Supplementary note: stepwise substitutions in a nanobody directed at a bacterial cell division protein

The target was a bacterial protein annotated as a cell division protein; the sequence used may be a single domain of it. The binder was a nanobody of 113 residues, numbered sequentially along the chain rather than by an antibody scheme. The structures and effects described here were computed with a structure prediction model, not measured, and real binding may differ.

Target sequence: MARKNEYGDIKEAEKVNTVLSDTTSFNGIMKFKTSLKINGKFNGEIISEGFLIVGERATVKANIKADSVVIAGEVKGNVEARERLELLSTGKLYGNIKTKKLKMADGVIFEGKCEMIRPDMDKQVDRSGILSTSSNSIGVV

Starting binder sequence: DVQLVESGGGLVQPGGSLRLSCAASESTIKGYLMAWYRQGPGEQRELVAVITSGGYTNYADSVKGRFTISRDNAKNMVYLLMSNLRPEDTAVYYCNRDEYGPWGQGTQVTVSS

In silico complex, binder last:
Amino acid sequence: MARKNEYGDIKEAEKVNTVLSDTTSFNGIMKFKTSLKINGKFNGEIISEGFLIVGERATVKANIKADSVVIAGEVKGNVEARERLELLSTGKLYGNIKTKKLKMADGVIFEGKCEMIRPDMDKQVDRSGILSTSSNSIGVV
Amino acid sequence: DVQLVESGGGLVQPGGSLRLSCAASESTIKGYLMAWYRQGPGEQRELVAVITSGGYTNYADSVKGRFTISRDNAKNMVYLLMSNLRPEDTAVYYCNRDEYGPWGQGTQVTVSS
Repeated sequence: MARKNEYGDIKEAEKVNTVLSDTTSFNGIMKFKTSLKINGKFNGEIISEGFLIVGERATVKANIKADSVVIAGEVKGNVEARERLELLSTGKLYGNIKTKKLKMADGVIFEGKCEMIRPDMDKQVDRSGILSTSSNSIGVV
Repeated sequence: DVQLVESGGGLVQPGGSLRLSCAASESTIKGYLMAWYRQGPGEQRELVAVITSGGYTNYADSVKGRFTISRDNAKNMVYLLMSNLRPEDTAVYYCNRDEYGPWGQGTQVTVSS
């Protein structure tokens, strides 16, 4: 029987306002549904349906996927914030961004590419891919 | 550097309410993570609540549902509304930019019968 490692390197956080202290060093995959504030060192991967805060003193080397992300510290890795990403004046991000909404305060350091997730602004074109006419029979009939 | 002055503390009965204010000067708080902390007698200073420039909030478990942090970037103010106060909430309360820089003198909150 394989040993269950409930206290191993991988831990899922399911708390509303979990805080990893500035003396914490974590390596692994962190999953959570509500909120997490990181004040220490984190290496690995962060996967969430919720809200991540990277505090001013935090150093995060990870790819991040969450609904909302706030960066006041240093992040090395790609960030997918499905709903929004806020970079505060102390924030440093080295990696690519994918998000629907982006706020950057003055003084942010950002080095990477930004892809904005558009709402369905082209949906009318795609849904009516036959924009030419409703009686379009050009050569196709 | 930002200068922070806390006010609004006092003596209150258990179950009572208080509103703390933090007035910032010399620098804007706009763009920065702001927070309230507290320190009881003989205890370490602990984080109570945080608020981003965009208004996102997060709370310590001990105060969740009883305290509300807010900010007014235009007035350069941060607030802490405390409800259903308990004796264990007795502490000096401090405002700071995510533990950055010097602490102010704080404001004393005492919850006693």

The starting design had no reliable placement on the target. Its three binding loops (CDR1, CDR2 and CDR3) would ordinarily be expected to make most of the contact, but which target residues they met could not be stated. In each step below, one or two substitutions were made in the current lead, and the result was compared with that lead.

1. Step 1 was D98N, in CDR3. D98 carried a negative charge, but its partners on the target were unknown because the starting design was not confidently placed. D98N in the binder was expected to lower affinity for the target, and the starting design remained the current lead. The variant was not confidently placed either. Asparagine is close to aspartate in size but uncharged, so the result may mean that the negative charge was useful.

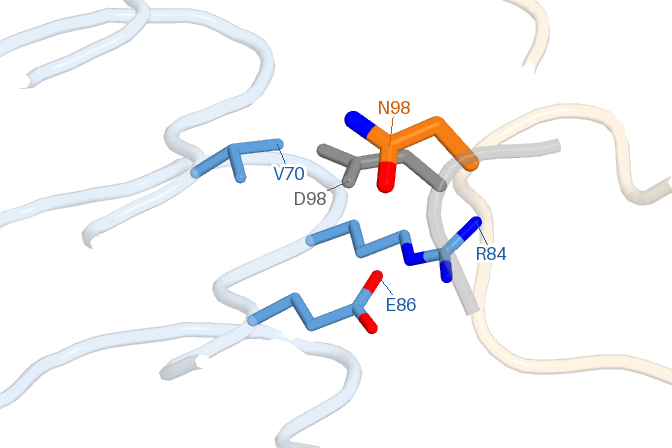
D98N, with the old side chain in gray, the new one in orange and target residues V70, R84 and E86 in blue; the old binder is laid onto the new pose. Dashes in these pictures mark polar contacts in a single prediction; a bond that most other predictions lack is treated as absent in the text.

2. Step 2 combined Y56D and N58Y, both in CDR2. Neither original residue had contacts that could be assigned. The likely effect of the pair, as predicted, was that binding got weaker, and neither substitution was kept. No dependable contacts emerged for D56 or Y58. Y56D replaced a large aromatic side chain with a small charged one, which may have cost contact area, but the pair does not show which change was responsible.

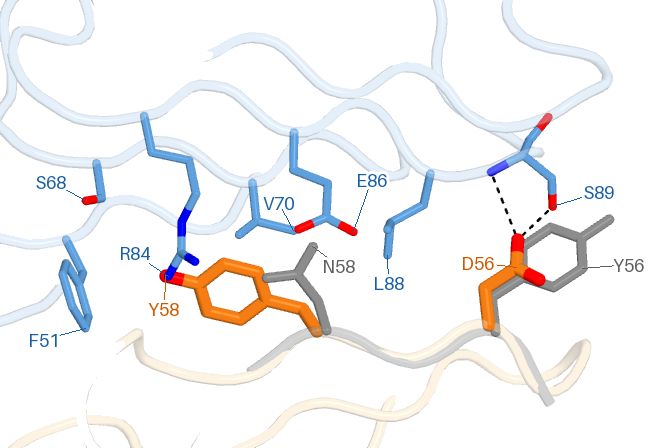
Y56D and N58Y, drawn with target residues F51, S68, V70, R84, E86, L88 and S89, the old binder laid onto the new pose.

3. Step 3 was L33M, in CDR1. L33 was a hydrophobic residue whose surroundings on the target were still undefined. The modelled call on L33M was worse, and leucine was retained. M33 had no trustworthy contacts. Both side chains are hydrophobic and similar in size, so nothing in the contacts explains the loss.

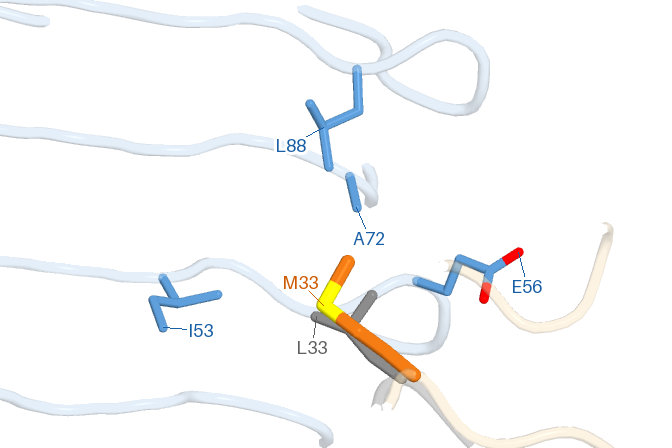
L33M, drawn with target residues I53, E56, A72 and L88, the old binder laid onto the new pose.

4. Step 4 was G31A, also in CDR1. G31 had no side chain, and its neighbors on the target could not be named. The G31A substitution was predicted to reduce affinity for the target, so glycine stayed in the current lead. The placement of A31 was again uncertain. Alanine adds only a methyl group, and one possible reading is that there was little room for it.

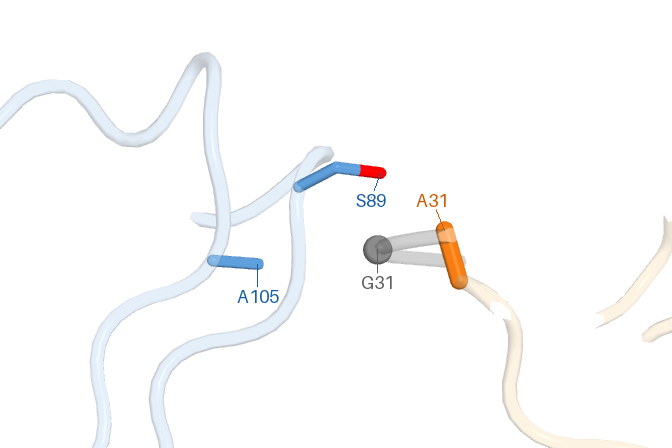
G31A, drawn with target residues S89 and A105.

5. Step 5 joined Y32H in CDR1 to G54L in CDR2. No contacts could be assigned to Y32 or G54 beforehand. Within the binder, this pair of changes was predicted to decrease affinity for the target, and both were dropped. H32 and L54 were not reliably placed. Leucine puts a bulky side chain where glycine had none, which may have been unfavorable, but the effect of Y32H cannot be separated from it.

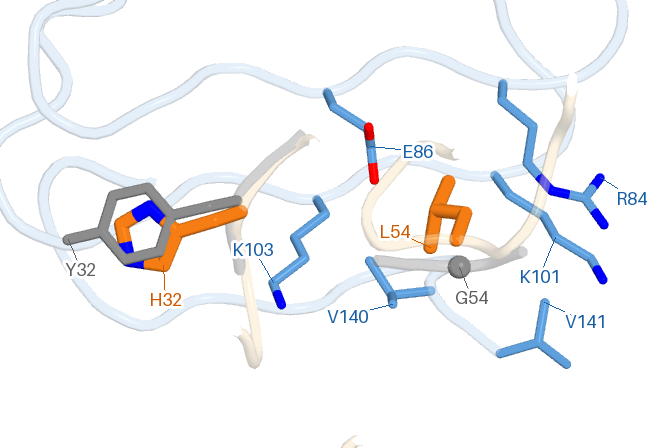
Y32H and G54L, drawn with target residues R84, E86, K101, K103, V140 and V141, the old binder laid onto the new pose.

6. Step 6 was T52H, in CDR2. T52 was a small residue with a hydroxyl group, and its role at the interface was unresolved. T52H in the binder was expected to lower affinity for the target, and threonine was kept. No firm contacts were found for H52. Histidine is considerably larger than threonine, so a poor fit is a plausible cause.

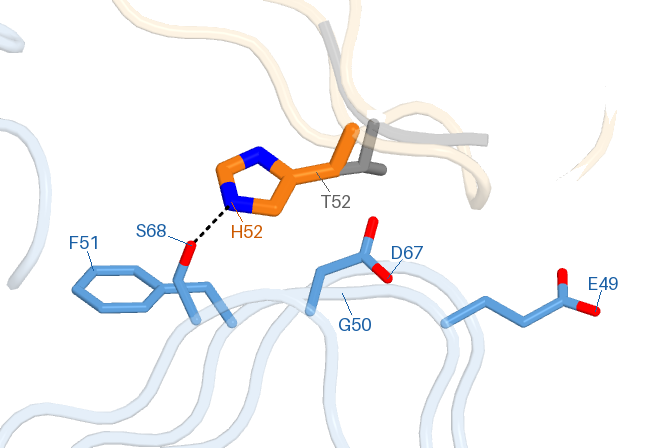
T52H, drawn with target residues E49, G50, F51, D67 and S68, the old binder laid onto the new pose.

7. Step 7 was N58H, near the end of CDR2. N58 was polar and uncharged, with no contacts yet established. The likely effect of N58H, by the same modelling, was that binding got weaker, and asparagine was retained. H58 was not confidently placed, and the contacts offered no explanation.

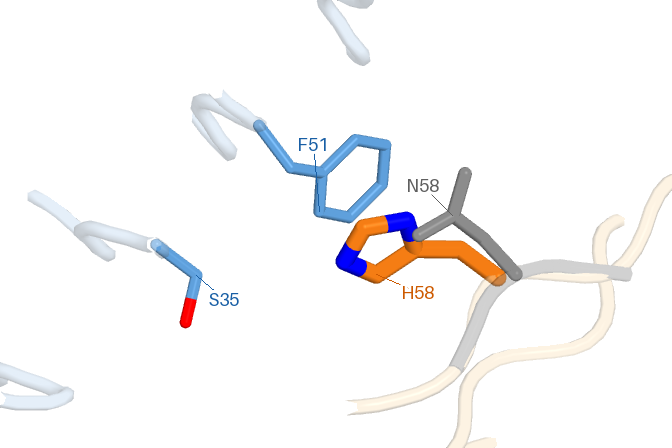
N58H, drawn with target residues S35 and F51, the old binder laid onto the new pose.

8. Step 8 was Y56M, in CDR2. Y56 was a large aromatic residue with a hydroxyl group, and what it touched in the current lead was unknown. The predicted call on Y56M was better, and the variant became the current lead. The complex was now placed with confidence, and M56 lay against F51 and R84 of the target. Methionine is hydrophobic and flexible, which probably suited contact with the aromatic F51.

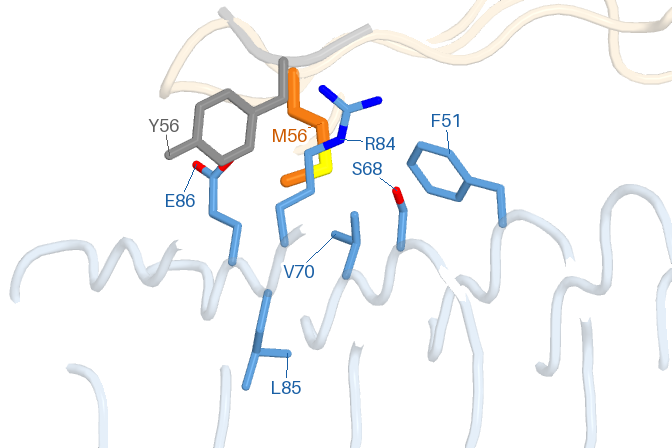
Y56M, drawn with target residues F51, S68, V70, R84, L85 and E86, the old binder laid onto the new pose.

9. Step 9 combined G31D in CDR1 with M56D in CDR2. In the current lead, the backbone of G31 made hydrogen bonds to S89, one of them to the backbone of S89, while M56 covered F51 and R84. The paired substitution was predicted to reduce affinity for the target by a large margin, and the current lead stood. The confident placement was lost, so D31 and D56 had no assignable contacts. Aspartate is a poor replacement for a hydrophobic side chain next to F51, which may have contributed, though the two changes were not tested apart.

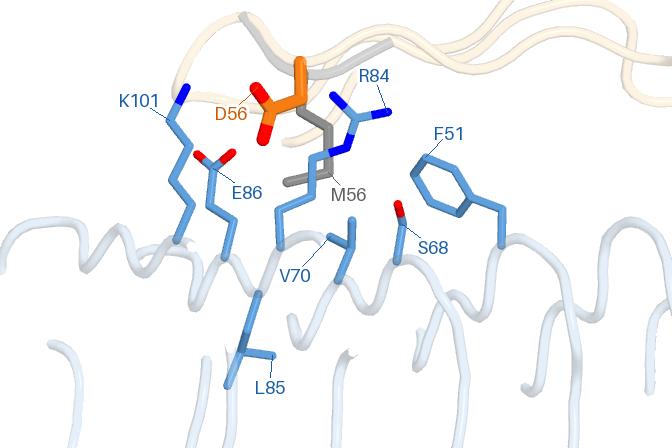
M56D, drawn with target residues F51, S68, V70, R84, L85, E86 and K101, the variant laid onto the earlier design's pose.

10. Step 10 was D98R, in CDR3. D98 formed a salt bridge with K37 of the target and a hydrogen bond to the backbone of E56, whose own negative charge lay close by. Within the binder, the D98R change was predicted to decrease affinity for the target greatly, and aspartate was kept. R98 had no dependable contacts. Arginine would be expected to repel K37 rather than pair with it, and this probably outweighed any relief from the like charge of E56.

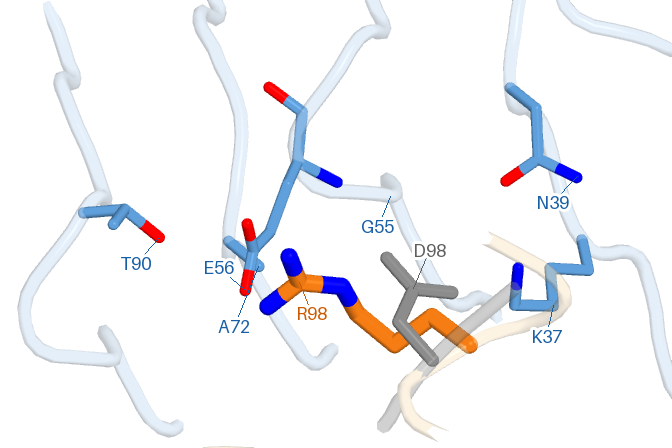
D98R, drawn with target residues K37, N39, G55, E56, A72 and T90, the variant laid onto the earlier design's pose.

11. Step 11 joined G54P in CDR2 to D98P in CDR3. The backbone of G54 made hydrogen bonds to E86 and K103, and D98 held its salt bridge with K37 and its bond to the backbone of E56. The two changes together were expected to lower affinity for the target by a wide margin, and neither was carried forward. No reliable placement remained. Proline has no charge with which to pair with K37, a likely part of the loss, but the share due to G54P is unknown.

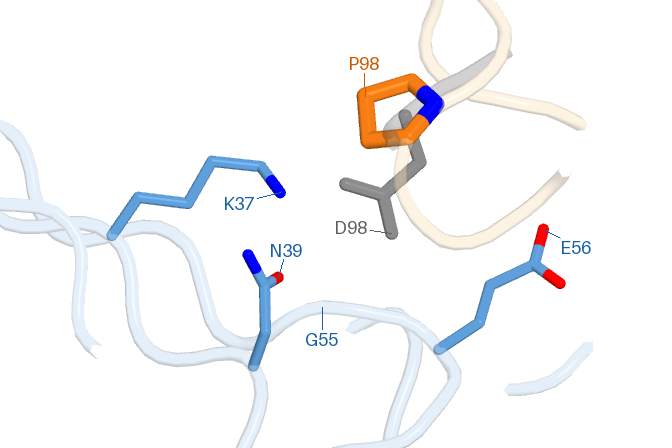
D98P, drawn with target residues K37, N39, G55 and E56, the variant laid onto the earlier design's pose.

12. Step 12 paired M56G with N58L, both in CDR2. M56 rested on F51 and R84; N58 made a hydrogen bond to S35 and also lay against F51. The likely effect of the pair, as modelled, was that binding got much weaker, and the current lead was unchanged. G56 and L58 were not confidently placed. Glycine has no side chain with which to cover F51, which may explain some of the loss, although N58L was not tested alone.

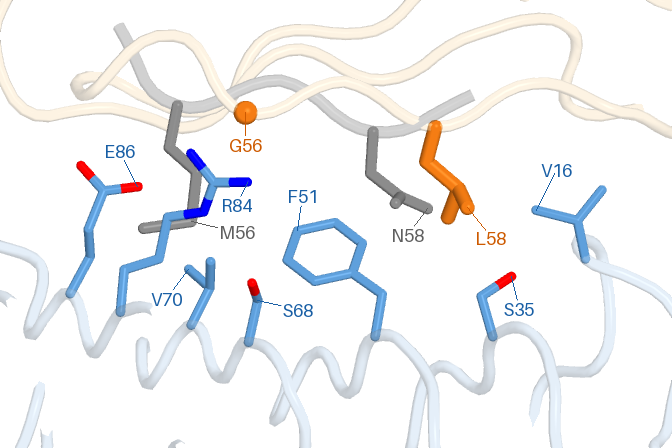
M56G and N58L, drawn with target residues V16, S35, F51, S68, V70, R84 and E86.

13. Step 13 was R97N, at the start of CDR3. R97 formed a salt bridge with E56 of the target. The computed call on R97N was far worse, and arginine was retained. N97 had no contacts that could be relied on. Asparagine is uncharged and cannot form a salt bridge with E56, which is the likeliest reason.

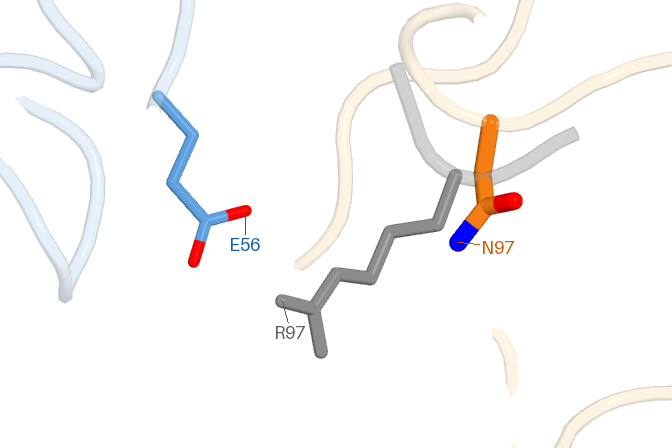
R97N, drawn with target residue E56.

14. Step 14 was S53D, in CDR2. S53 was only lightly in contact with E86 and L88. The S53D substitution was predicted to enhance affinity for the target by a large margin, and D53 entered the current lead. D53 kept those slight contacts and added another with K103. Elsewhere, the binder's E99 exchanged a hydrogen bond with N39 for a salt bridge with R57. The positive charge of K103 may favor aspartate, but contacts this light do not fully account for so large a gain.

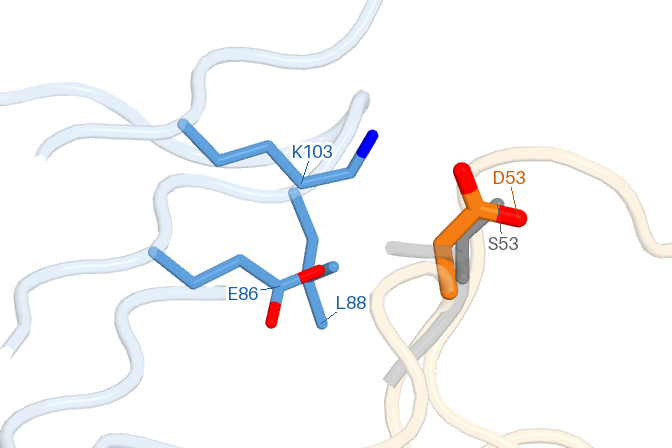
S53D, drawn with target residues E86, L88 and K103.

15. Step 15 combined T52S in CDR2 with Y100T in CDR3. T52 lay against V70 and E86 and made a hydrogen bond to E86, whereas Y100 had only a glancing contact with E56. Within the binder, this pair of changes was predicted to increase affinity for the target greatly, and both were carried forward. S52 kept the bond to E86 and now touched V70 and L88; T100 gained a hydrogen bond to E56 and lay against E56 and R57. L33 also reached A72, and E99 rested on R57, while D53 now sat near the like charge of E86. The smaller, polar threonine may have suited the charged E56 and R57 better than tyrosine, but the pair leaves the credit undivided.

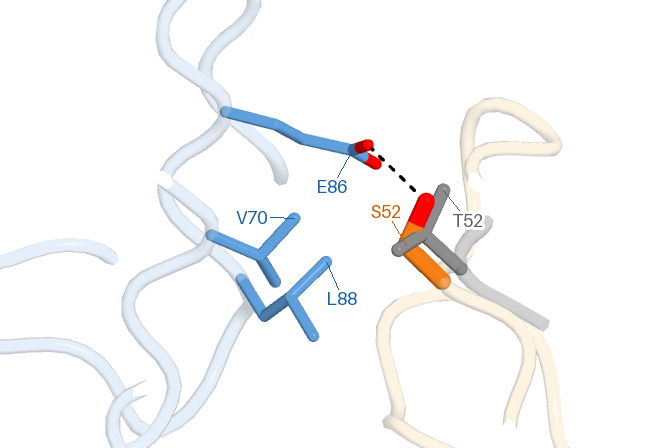
T52S, drawn with target residues V70, E86 and L88.

16. Step 16 was G31S, in CDR1. The backbone of G31 still made its hydrogen bonds to S89. G31S in the binder was expected to lower affinity for the target by a large margin, and glycine was kept. S31 retained the backbone-to-backbone bond but lost the other one to S89, and T100 no longer lay against R57. The added side chain may have disturbed a close approach that glycine allowed.

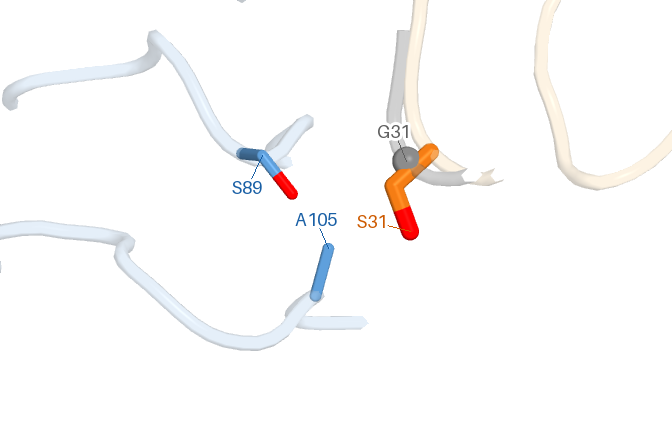
G31S, drawn with target residues S89 and A105.

17. Step 17 paired T57V with N58F, both in CDR2. T57 only grazed F51, while N58 made a hydrogen bond to S35 and lay against F51. The likely effect of the pair, again a prediction, was that binding got stronger, and both substitutions joined the current lead. V57 still only grazed F51, but F58 now covered N17, V19, S35, L36, K37 and I53. L33 also reached I53, V50 lay against K37, and D61 made a hydrogen bond to the backbone of N17. The large aromatic ring of phenylalanine probably buried more surface than asparagine had, although T57V was not separated from it.

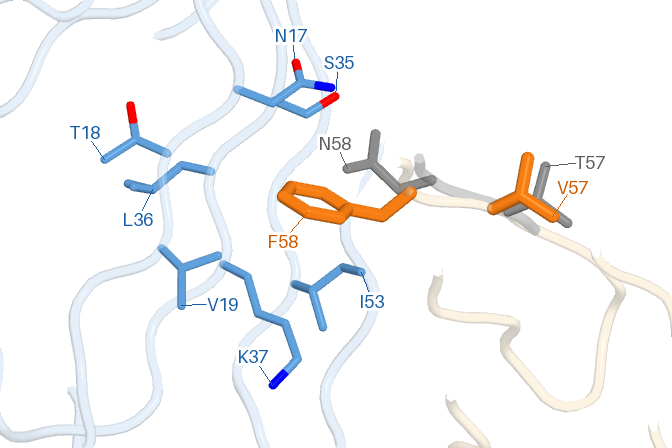
T57V and N58F, drawn with target residues N17, T18, V19, S35, L36, K37 and I53.

The variant from step 17 was the best design overall. It differed from the starting design by T52S, S53D, Y56M, T57V, N58F and Y100T, was predicted to bind far better, and was confidently placed.

Final binder sequence: DVQLVESGGGLVQPGGSLRLSCAASESTIKGYLMAWYRQGPGEQRELVAVISDGGMVFYADSVKGRFTISRDNAKNMVYLLMSNLRPEDTAVYYCNRDETGPWGQGTQVTVSS

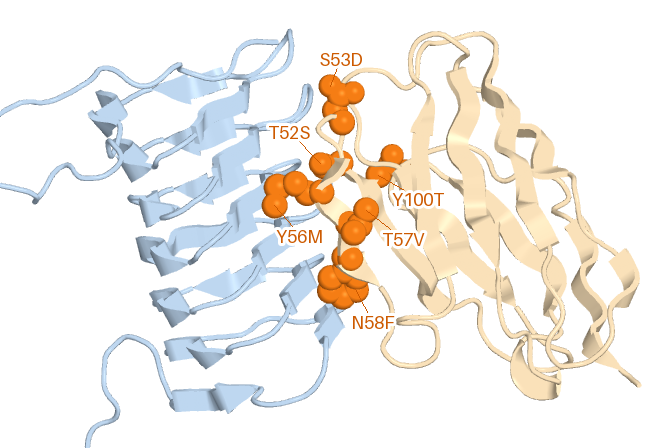
The whole final complex, with the target in pale blue, the binder in pale orange and the side chains that differ from the starting design as orange spheres.

Taken together, the predictions favored a binder that met this target with a hydrophobic CDR2 and a charged CDR3. Position 56 called for a flexible hydrophobic side chain over F51 and R84: methionine improved on tyrosine, while aspartate and glycine appeared only in losing pairs. At position 58, phenylalanine was favored alongside T57V. Histidine lost there by itself, and tyrosine and leucine lost in company, so neither of those two is ruled out. Leucine was preferred to methionine at position 33, where it finally met I53, A72 and L88.

In CDR3, R97 paired with E56, D98 with K37, and E99 with R57. The predictions favored keeping the charges at 97 and 98, since neutral or reversed replacements lost; E99 was never varied. Threonine at position 100 suited E56 and R57, but was tested only together with T52S.

Close backbone contact favored glycine at position 31, where alanine and serine each lost alone. Glycine at 54 also seems worth keeping, though leucine and proline were tried there only in pairs. A small hydroxyl residue was favored at position 52 and aspartate at 53, even with E86 nearby. The main things to avoid were bulk at the glycines, loss of hydrophobic cover over F51, and loss of the charges facing K37 and E56.